# A helical minibinder against a Pseudomonadota glutathione peroxidase

Target, glutathione peroxidase from Pseudomonadota: MFKKIGIVLIMIALFPISKNKSFAGDGDNAYSFTFKSIDNDPLPLSKYKGKVILVVNTASYCGFTSQYNKMQKLWEKYKDSGLIVLGVPSNNFGNQEPGSEEQIKEFCEVNFQVNFPMTSKVDVKGTSAHPFYSWASTKMGIMSVPRWNFHKYLISTEGKLVDWFSSTTSPMSSKVIEAIKQQLPRS

Starting binder, 67 residues: MKLTEEQEKFVRRIVKINLEMAREGILPSEDERIELELFREAADDEDDPDEEHKAYAKRFLELYLER

In silico complex, binder last:
Amino acid sequence: MFKKIGIVLIMIALFPISKNKSFAGDGDNAYSFTFKSIDNDPLPLSKYKGKVILVVNTASYCGFTSQYNKMQKLWEKYKDSGLIVLGVPSNNFGNQEPGSEEQIKEFCEVNFQVNFPMTSKVDVKGTSAHPFYSWASTKMGIMSVPRWNFHKYLISTEGKLVDWFSSTTSPMSSKVIEAIKQQLPRS
Amino acid sequence: MKLTEEQEKFVRRIVKINLEMAREGILPSEDERIELELFREAADDEDDPDEEHKAYAKRFLELYLER
Repeated sequence: MFKKIGIVLIMIALFPISKNKSFAGDGDNAYSFTFKSIDNDPLPLSKYKGKVILVVNTASYCGFTSQYNKMQKLWEKYKDSGLIVLGVPSNNFGNQEPGSEEQIKEFCEVNFQVNFPMTSKVDVKGTSAHPFYSWASTKMGIMSVPRWNFHKYLISTEGKLVDWFSSTTSPMSSKVIEAIKQQLPRS
Repeated sequence: MKLTEEQEKFVRRIVKINLEMAREGILPSEDERIELELFREAADDEDDPDEEHKAYAKRFLELYLER
């Protein structure tokens, strides 16, 4: 009289290790980042696909606030050639941007006739930095991070961080203009 | 290069605001030092053809350091 012995087969599921991971390289270009506009609307940087973006952190009471005039001139000169000038207000340097978004917008419009796009106020340094600034800080070395107001990042037509310029550099300097022209679409 | 009358009025306003913020402790002394150092760098940039930008930086320094 043979009793059937039930063998419980433990199926060891071999899961292939997926080589398709979410990279830190999802921040490999700027288009995964979203700001809030100064008017409180969503402003995904993917909106600017195919354009060159000059991203500038700003402050209304900074000594360099005259650079708003140069940013507006640069915008007017190249906007039809595929340039975006994006102003990013921040209070992180010298506490020089204390105002509300409405006050910042009024200051820029009244004093400099600004009509280039601007974001809401964000952090641009430290652990609370907006994800765009955290991403940018990993790309071009320690010297490329914002050290003051009016630091500039240049984003290619493919969303790559390709250059940076310090707070001391005019938006209308030859090196900024030459770098922009190298990235602009042909024609 | 000299600033226009409008530019002179504007730079004097910004200097006054920054001096007040520094006096009140709103602009920390380390940040004040950094800003002045950056203005010296901008004013002395021989490779920058933007003479208006350099003139503004030089005038800001002159006005700021008078006090």

The site centers on the target's Y61–F64 loop, with G94–Q96 and W148 nearby. Binder helix 1 lies against Y61 and F112, while helix 2 runs across G94, W148, F64 and T168. The following loop and the start of helix 3 meet target K70 and the stretch from T168 to S174.

All structures and outcomes here come from computation, and none has been checked by experiment. Each variant is compared with the template, the best design up to that point. Swaps are always in the binder. The binder residues discussed are numbered 60 or below, and the target residues 61 or above.

## Helix 2 and the surface around target W148

The first swap, E35Q, leaves the ranking about the same. Binder E35 hydrogen bonds to the target's G63 backbone, Q96 and W148, and also rests against W148. Glutamine has the same reach and keeps all of this, which suggests that the negative charge is dispensable. The starting design remains the template.

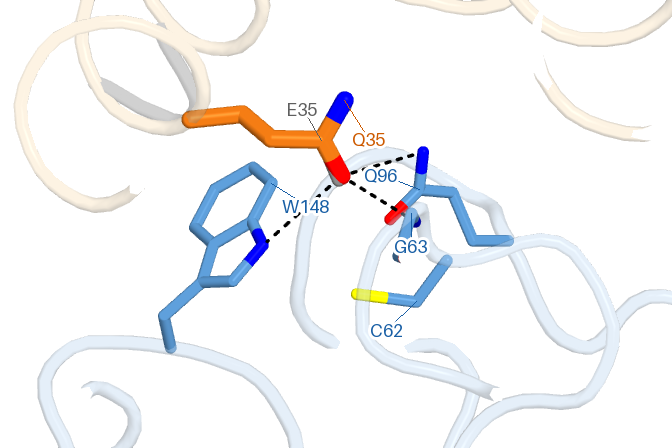
E35Q with target C62, G63, Q96 and W148, showing the old side chain in gray, the new one in orange and the target in blue. Dashes in these pictures mark polar contacts in a single prediction; the text goes by what most predictions agree on, which may be fewer bonds.

D31M with L38W makes a far poorer predicted binder. Methionine still lies against target G94 and W148 but cannot make the aspartate's hydrogen bond to the G94 backbone. Tryptophan keeps the leucine's contacts with F64, W148 and T168 and adds R147, while binder H53 loses F64. The missing bond, the added bulk or both may be responsible.

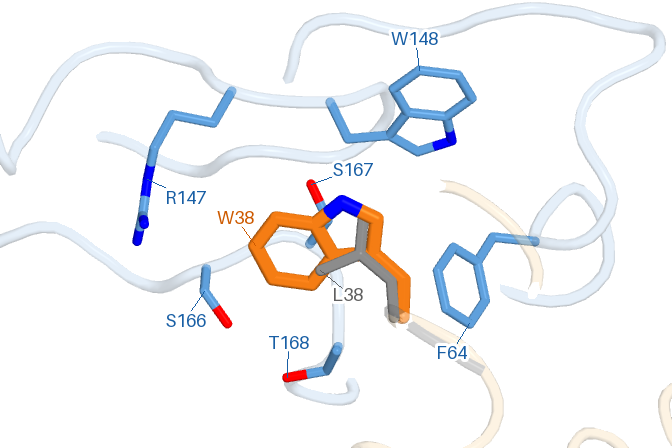
L38W with target F64, R147, W148, S166, S167 and T168.

The variant carrying I14L and D31T also ranks far lower. In helix 1, position 14 trades target G63 for Y61. Threonine at 31 touches W148 but loses G94 altogether, and binder Y56 no longer bonds to the G63 backbone. The loss of D31's hydrogen bond is shared with the previous variant, making it a plausible cause, though neither variant isolates it.

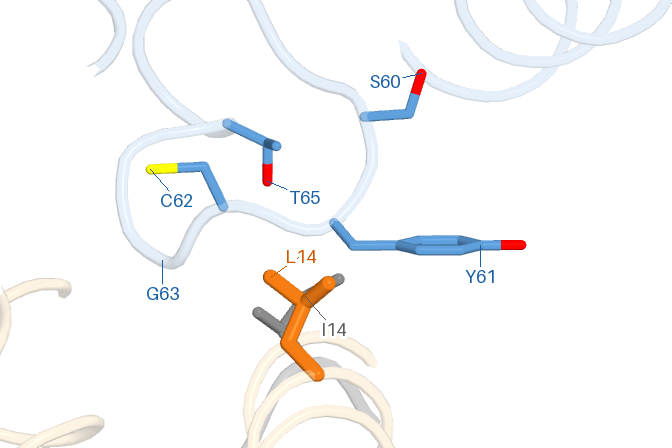
I14L with target Y61, C62, G63 and T65.

E35W and L38P together are predicted to destabilize the complex severely. The binder cannot be placed reliably, so there are no new contacts to read. On general grounds, tryptophan is a bulky substitute for a glutamate among polar partners, and proline disrupts a helix just where L38 meets target F64, W148 and T168.

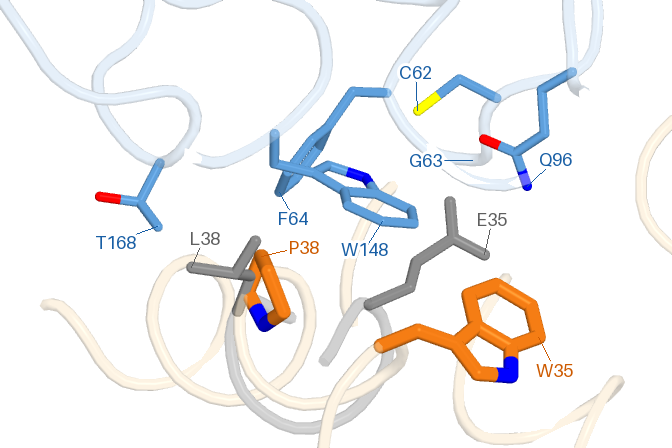
L38P and E35W with target C62, G63, F64, Q96, W148 and T168.

With E35S and D50H, the design comes out far behind in the prediction. Serine still touches target W148 but makes none of the glutamate's hydrogen bonds, presumably because it is too short. In the binder's loop, histidine merely rests against K70, where aspartate formed a salt bridge, and the bond to S170 disappears. Polar contacts go at both places, so their shares of the loss cannot be separated.

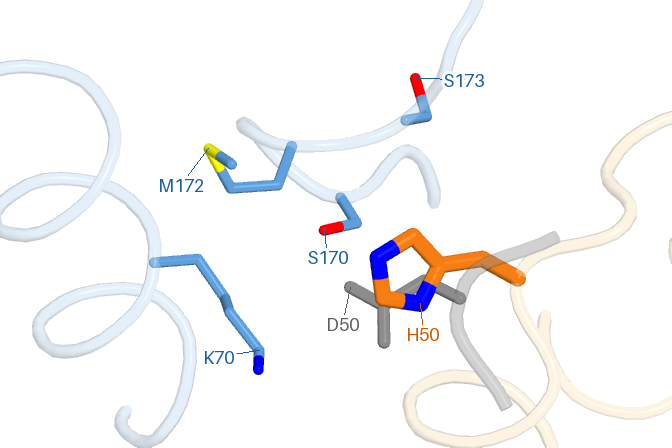
D50H with target K70, S170, M172 and S173.

Swapping in I34E and E35D gives a poorer predicted binder. Glutamate at 34 keeps the contact with target W148, although a charged group is a less natural neighbor for that ring than isoleucine. Aspartate at 35 still bonds to Q96 and W148 but, being one carbon shorter, misses the G63 backbone. Reach may therefore matter at 35 even when the charge is preserved.

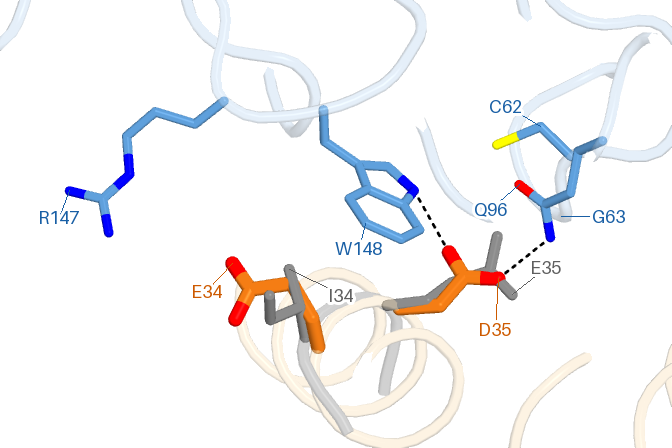
E35D and I34E with target C62, G63, Q96, R147 and W148.

F39Y plus A42N is predicted to be very harmful. The phenylalanine lies against target G63 and F64, whereas tyrosine leaves G63 and meets F64, W148 and T168. Asparagine loses the alanine's fit against F64 and T168, and binder Y56 loses its bond to G63. Both swaps add size and polarity beside F64, where there may be little room for either.

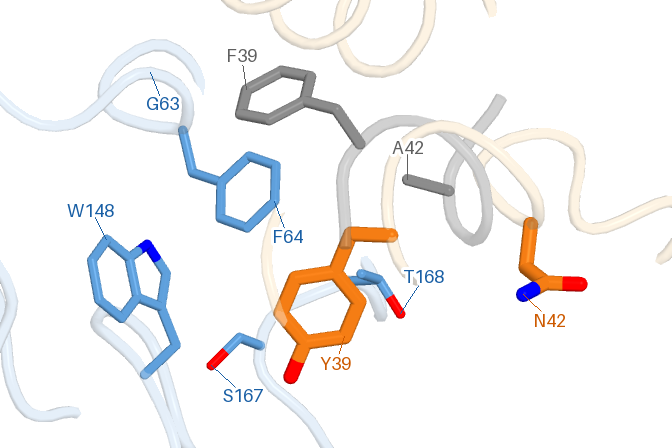
F39Y and A42N with target G63, F64, W148, S167 and T168.

## Helix 1, the loops and the polar center

R13T is predicted to be harmless, with no real gain. The arginine in helix 1 only grazes target N111, and threonine has no lasting contact, so little seems to be at stake here. The template is still the starting design.

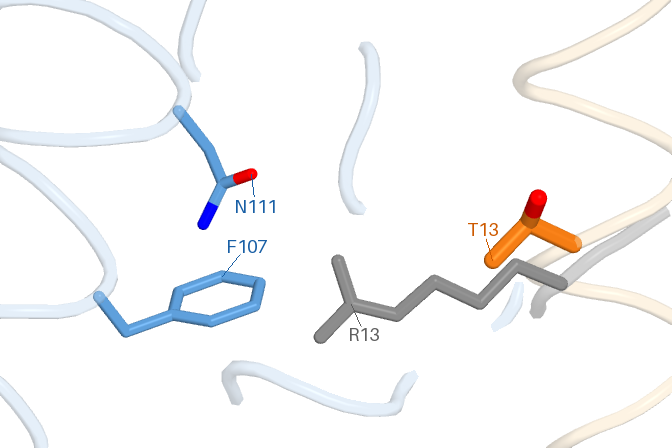
R13T with target F107 and N111.

E35Q combined with D48E comes out ahead in the prediction. Glutamine again preserves the contacts at 35. In the loop, D48 only brushes target S170 and S173, while the longer glutamate hydrogen bonds to the S170 backbone. Since E35Q alone made no clear difference, the gain probably comes from D48E and its extra reach. Both swaps enter the template.

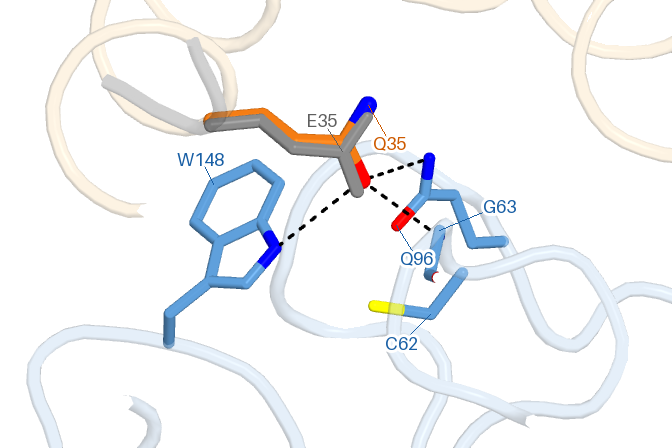
E35Q with target C62, G63, Q96 and W148.

Against this new template, Q35N with E41L ranks lower. Asparagine holds on to target W148 but loses the hydrogen bonds to G63 and Q96, echoing the shortfall of aspartate. Leucine at 41 gives up the salt bridge that E41 makes with R147 in this template and scarcely reaches T168. Either loss could account for the drop.

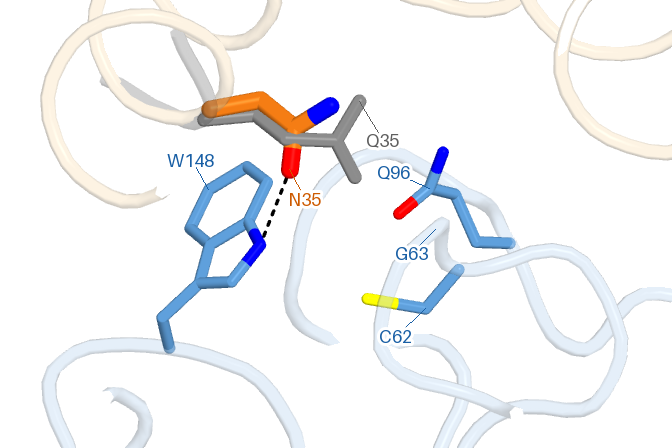
Q35N with target C62, G63, Q96 and W148.

N18H and E48R leave the design about level. Histidine keeps the asparagine's bond to the target's Y61 backbone, drops Q96, and gains a bond to the G63 backbone and contact with C62. Arginine leaves S170 to lie along S174 and K175 and form a salt bridge with E178. Binder D47 also pairs with K175, while helix 1 sheds some contacts. Gains and losses may cancel, and neither swap is kept.

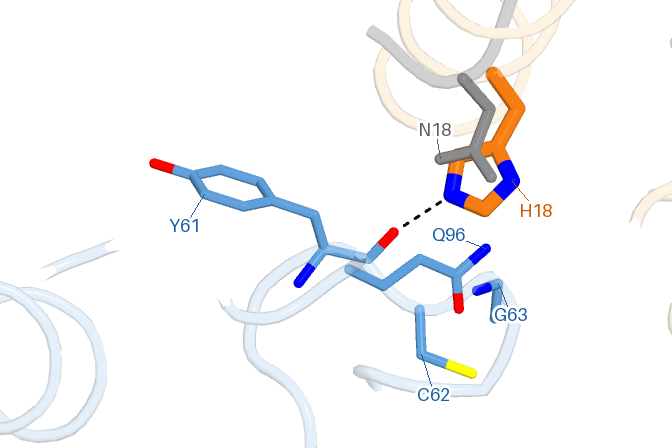
N18H with target Y61, C62, G63 and Q96.

The pair P49D and Y56L is predicted to stabilize the complex. The loop proline only skims target S173 and S174, whereas aspartate settles against S174 and hydrogen bonds to both its backbone and its side chain. This suits the start of a target helix, where backbone NH groups often welcome a carboxylate. In binder helix 3, leucine gives up the tyrosine's bond to G63 and only grazes S66, so that bond appears expendable. The new S174 bonds are the likelier source of the gain, but the swaps are not tested separately. Both join the template.

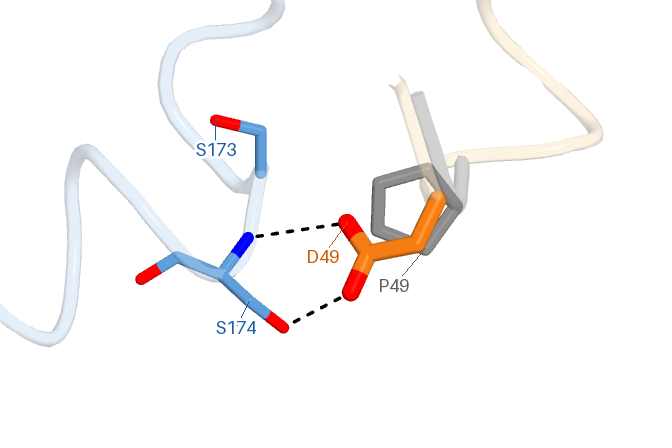
P49D with target S173 and S174.

P28K with the reversion Q35E ranks about the same as the template. Binder P28 is only at the fringe of target N95, and lysine finds no steady partner. Glutamate matches glutamine's contacts with G63, Q96 and W148, again suggesting that either serves. D31 loses its bond to G94 here without a clear penalty, so that bond alone may not explain the earlier drops. The template keeps P28 and Q35.

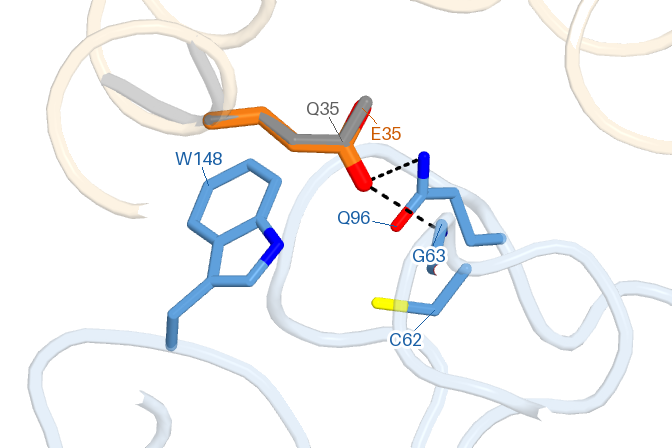
Q35E with target C62, G63, Q96 and W148.

## Helix 2 along target F64

Q35K together with F39W falls far behind in the prediction. Lysine lies against target W148 but loses the hydrogen bonds to G63 and Q96. It has the length, but its tip can only donate hydrogen bonds, whereas glutamate and glutamine can both accept them. Tryptophan keeps the phenylalanine's contacts with G63 and F64, so any cost of its bulk is not evident from them.

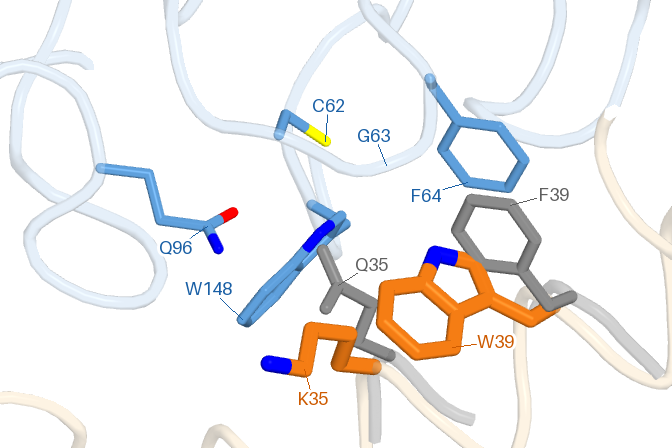
Q35K and F39W with target C62, G63, F64, Q96 and W148.

A variant with E41I and A42F is a poorer predicted binder. Isoleucine loses the salt bridge to target R147 and makes no steady contact in its place. Phenylalanine touches T168 but, despite its size, loses the alanine's contact with F64. It may simply not fit where the methyl group sits, though the lost salt bridge could matter as well.

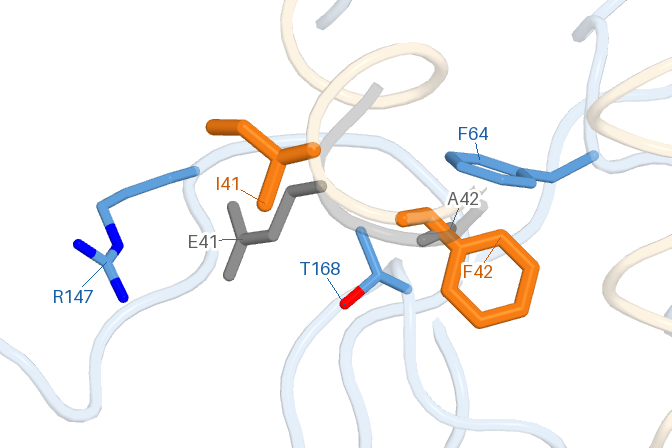
A42F and E41I with target F64, R147 and T168.

D31E and A42R are predicted to destabilize the complex greatly. The binder shifts on the target, and neither new side chain keeps a steady contact. Position 31 loses target G94 and W148, and position 42 loses F64 and T168. Binder M21 also leaves Y61 and Q96, and I26 loses its backbone bond to N95. Longer side chains at these close contacts may push helix 2 out of place.

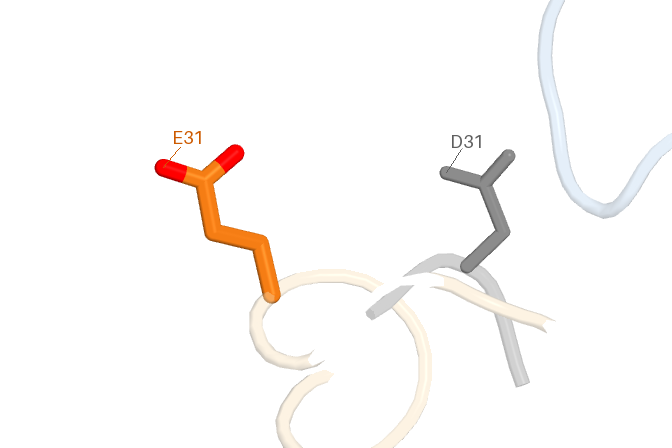
D31E, with the old binder laid onto the new pose and no target residue close enough to be drawn.

F39V, a single swap, ranks higher. Valine keeps the contact with target F64 and gives up G63. Elsewhere, binder I14 gains Y61 and L56 settles against S66, while M21 loses Y61. These contacts do not clearly explain the gain, but a smaller side chain may let the helices sit more comfortably on the target. That reading fits the low ranking of the variants with tyrosine or tryptophan here, although both carry a second swap. V39 is kept.

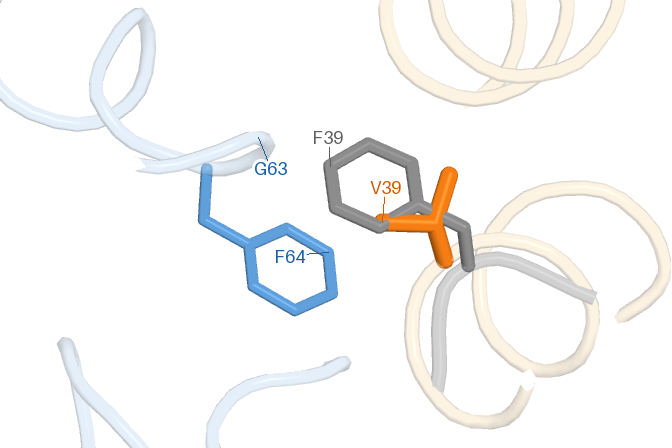
F39V with target G63 and F64.

## The whole interface

The best design carries E35Q, F39V, D48E, P49D and Y56L. It ranks far higher than the start, and its interface is predicted with confidence.

Final binder: MKLTEEQEKFVRRIVKINLEMAREGILPSEDERIQLELVREAADDEDEDDEEHKALAKRFLELYLER

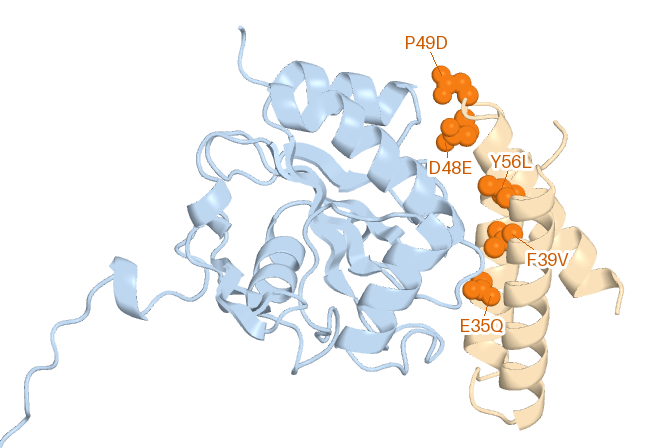
The final complex, with the target in pale blue, the binder in pale orange and the side chains that differ from the start as orange spheres.

The predictions favor a binder whose helix 2 fits closely against target W148 and F64. Position 35 suits glutamine or glutamate, which reach the G63 backbone, Q96 and W148. Around it, the favored design has a short aspartate at 31, aliphatic I34 and L38, valine at 39 and alanine at 42. E41 is worth keeping near target R147, although its salt bridge is not present in every model.

In the loop, the predictions favor acidic side chains: E48 for the target's S170 backbone, D49 for S174, and D50 for K70 and S170. Binder E52 also pairs with K70, and H53 bonds to the T168 backbone. Helix 1 completes the interface with F10 against target F107 and F112, I14 and I17 against Y61, and a hydrogen-bonding residue at 18. Positions 13 and 28 appear tolerant, and 56 does not need tyrosine.

The predictions weigh against short, bulky or positively charged residues at 35, replacing D31, proline or tryptophan at 38, and larger side chains at 39 and 42. These cautions come from paired swaps, so the evidence against any single one is indirect.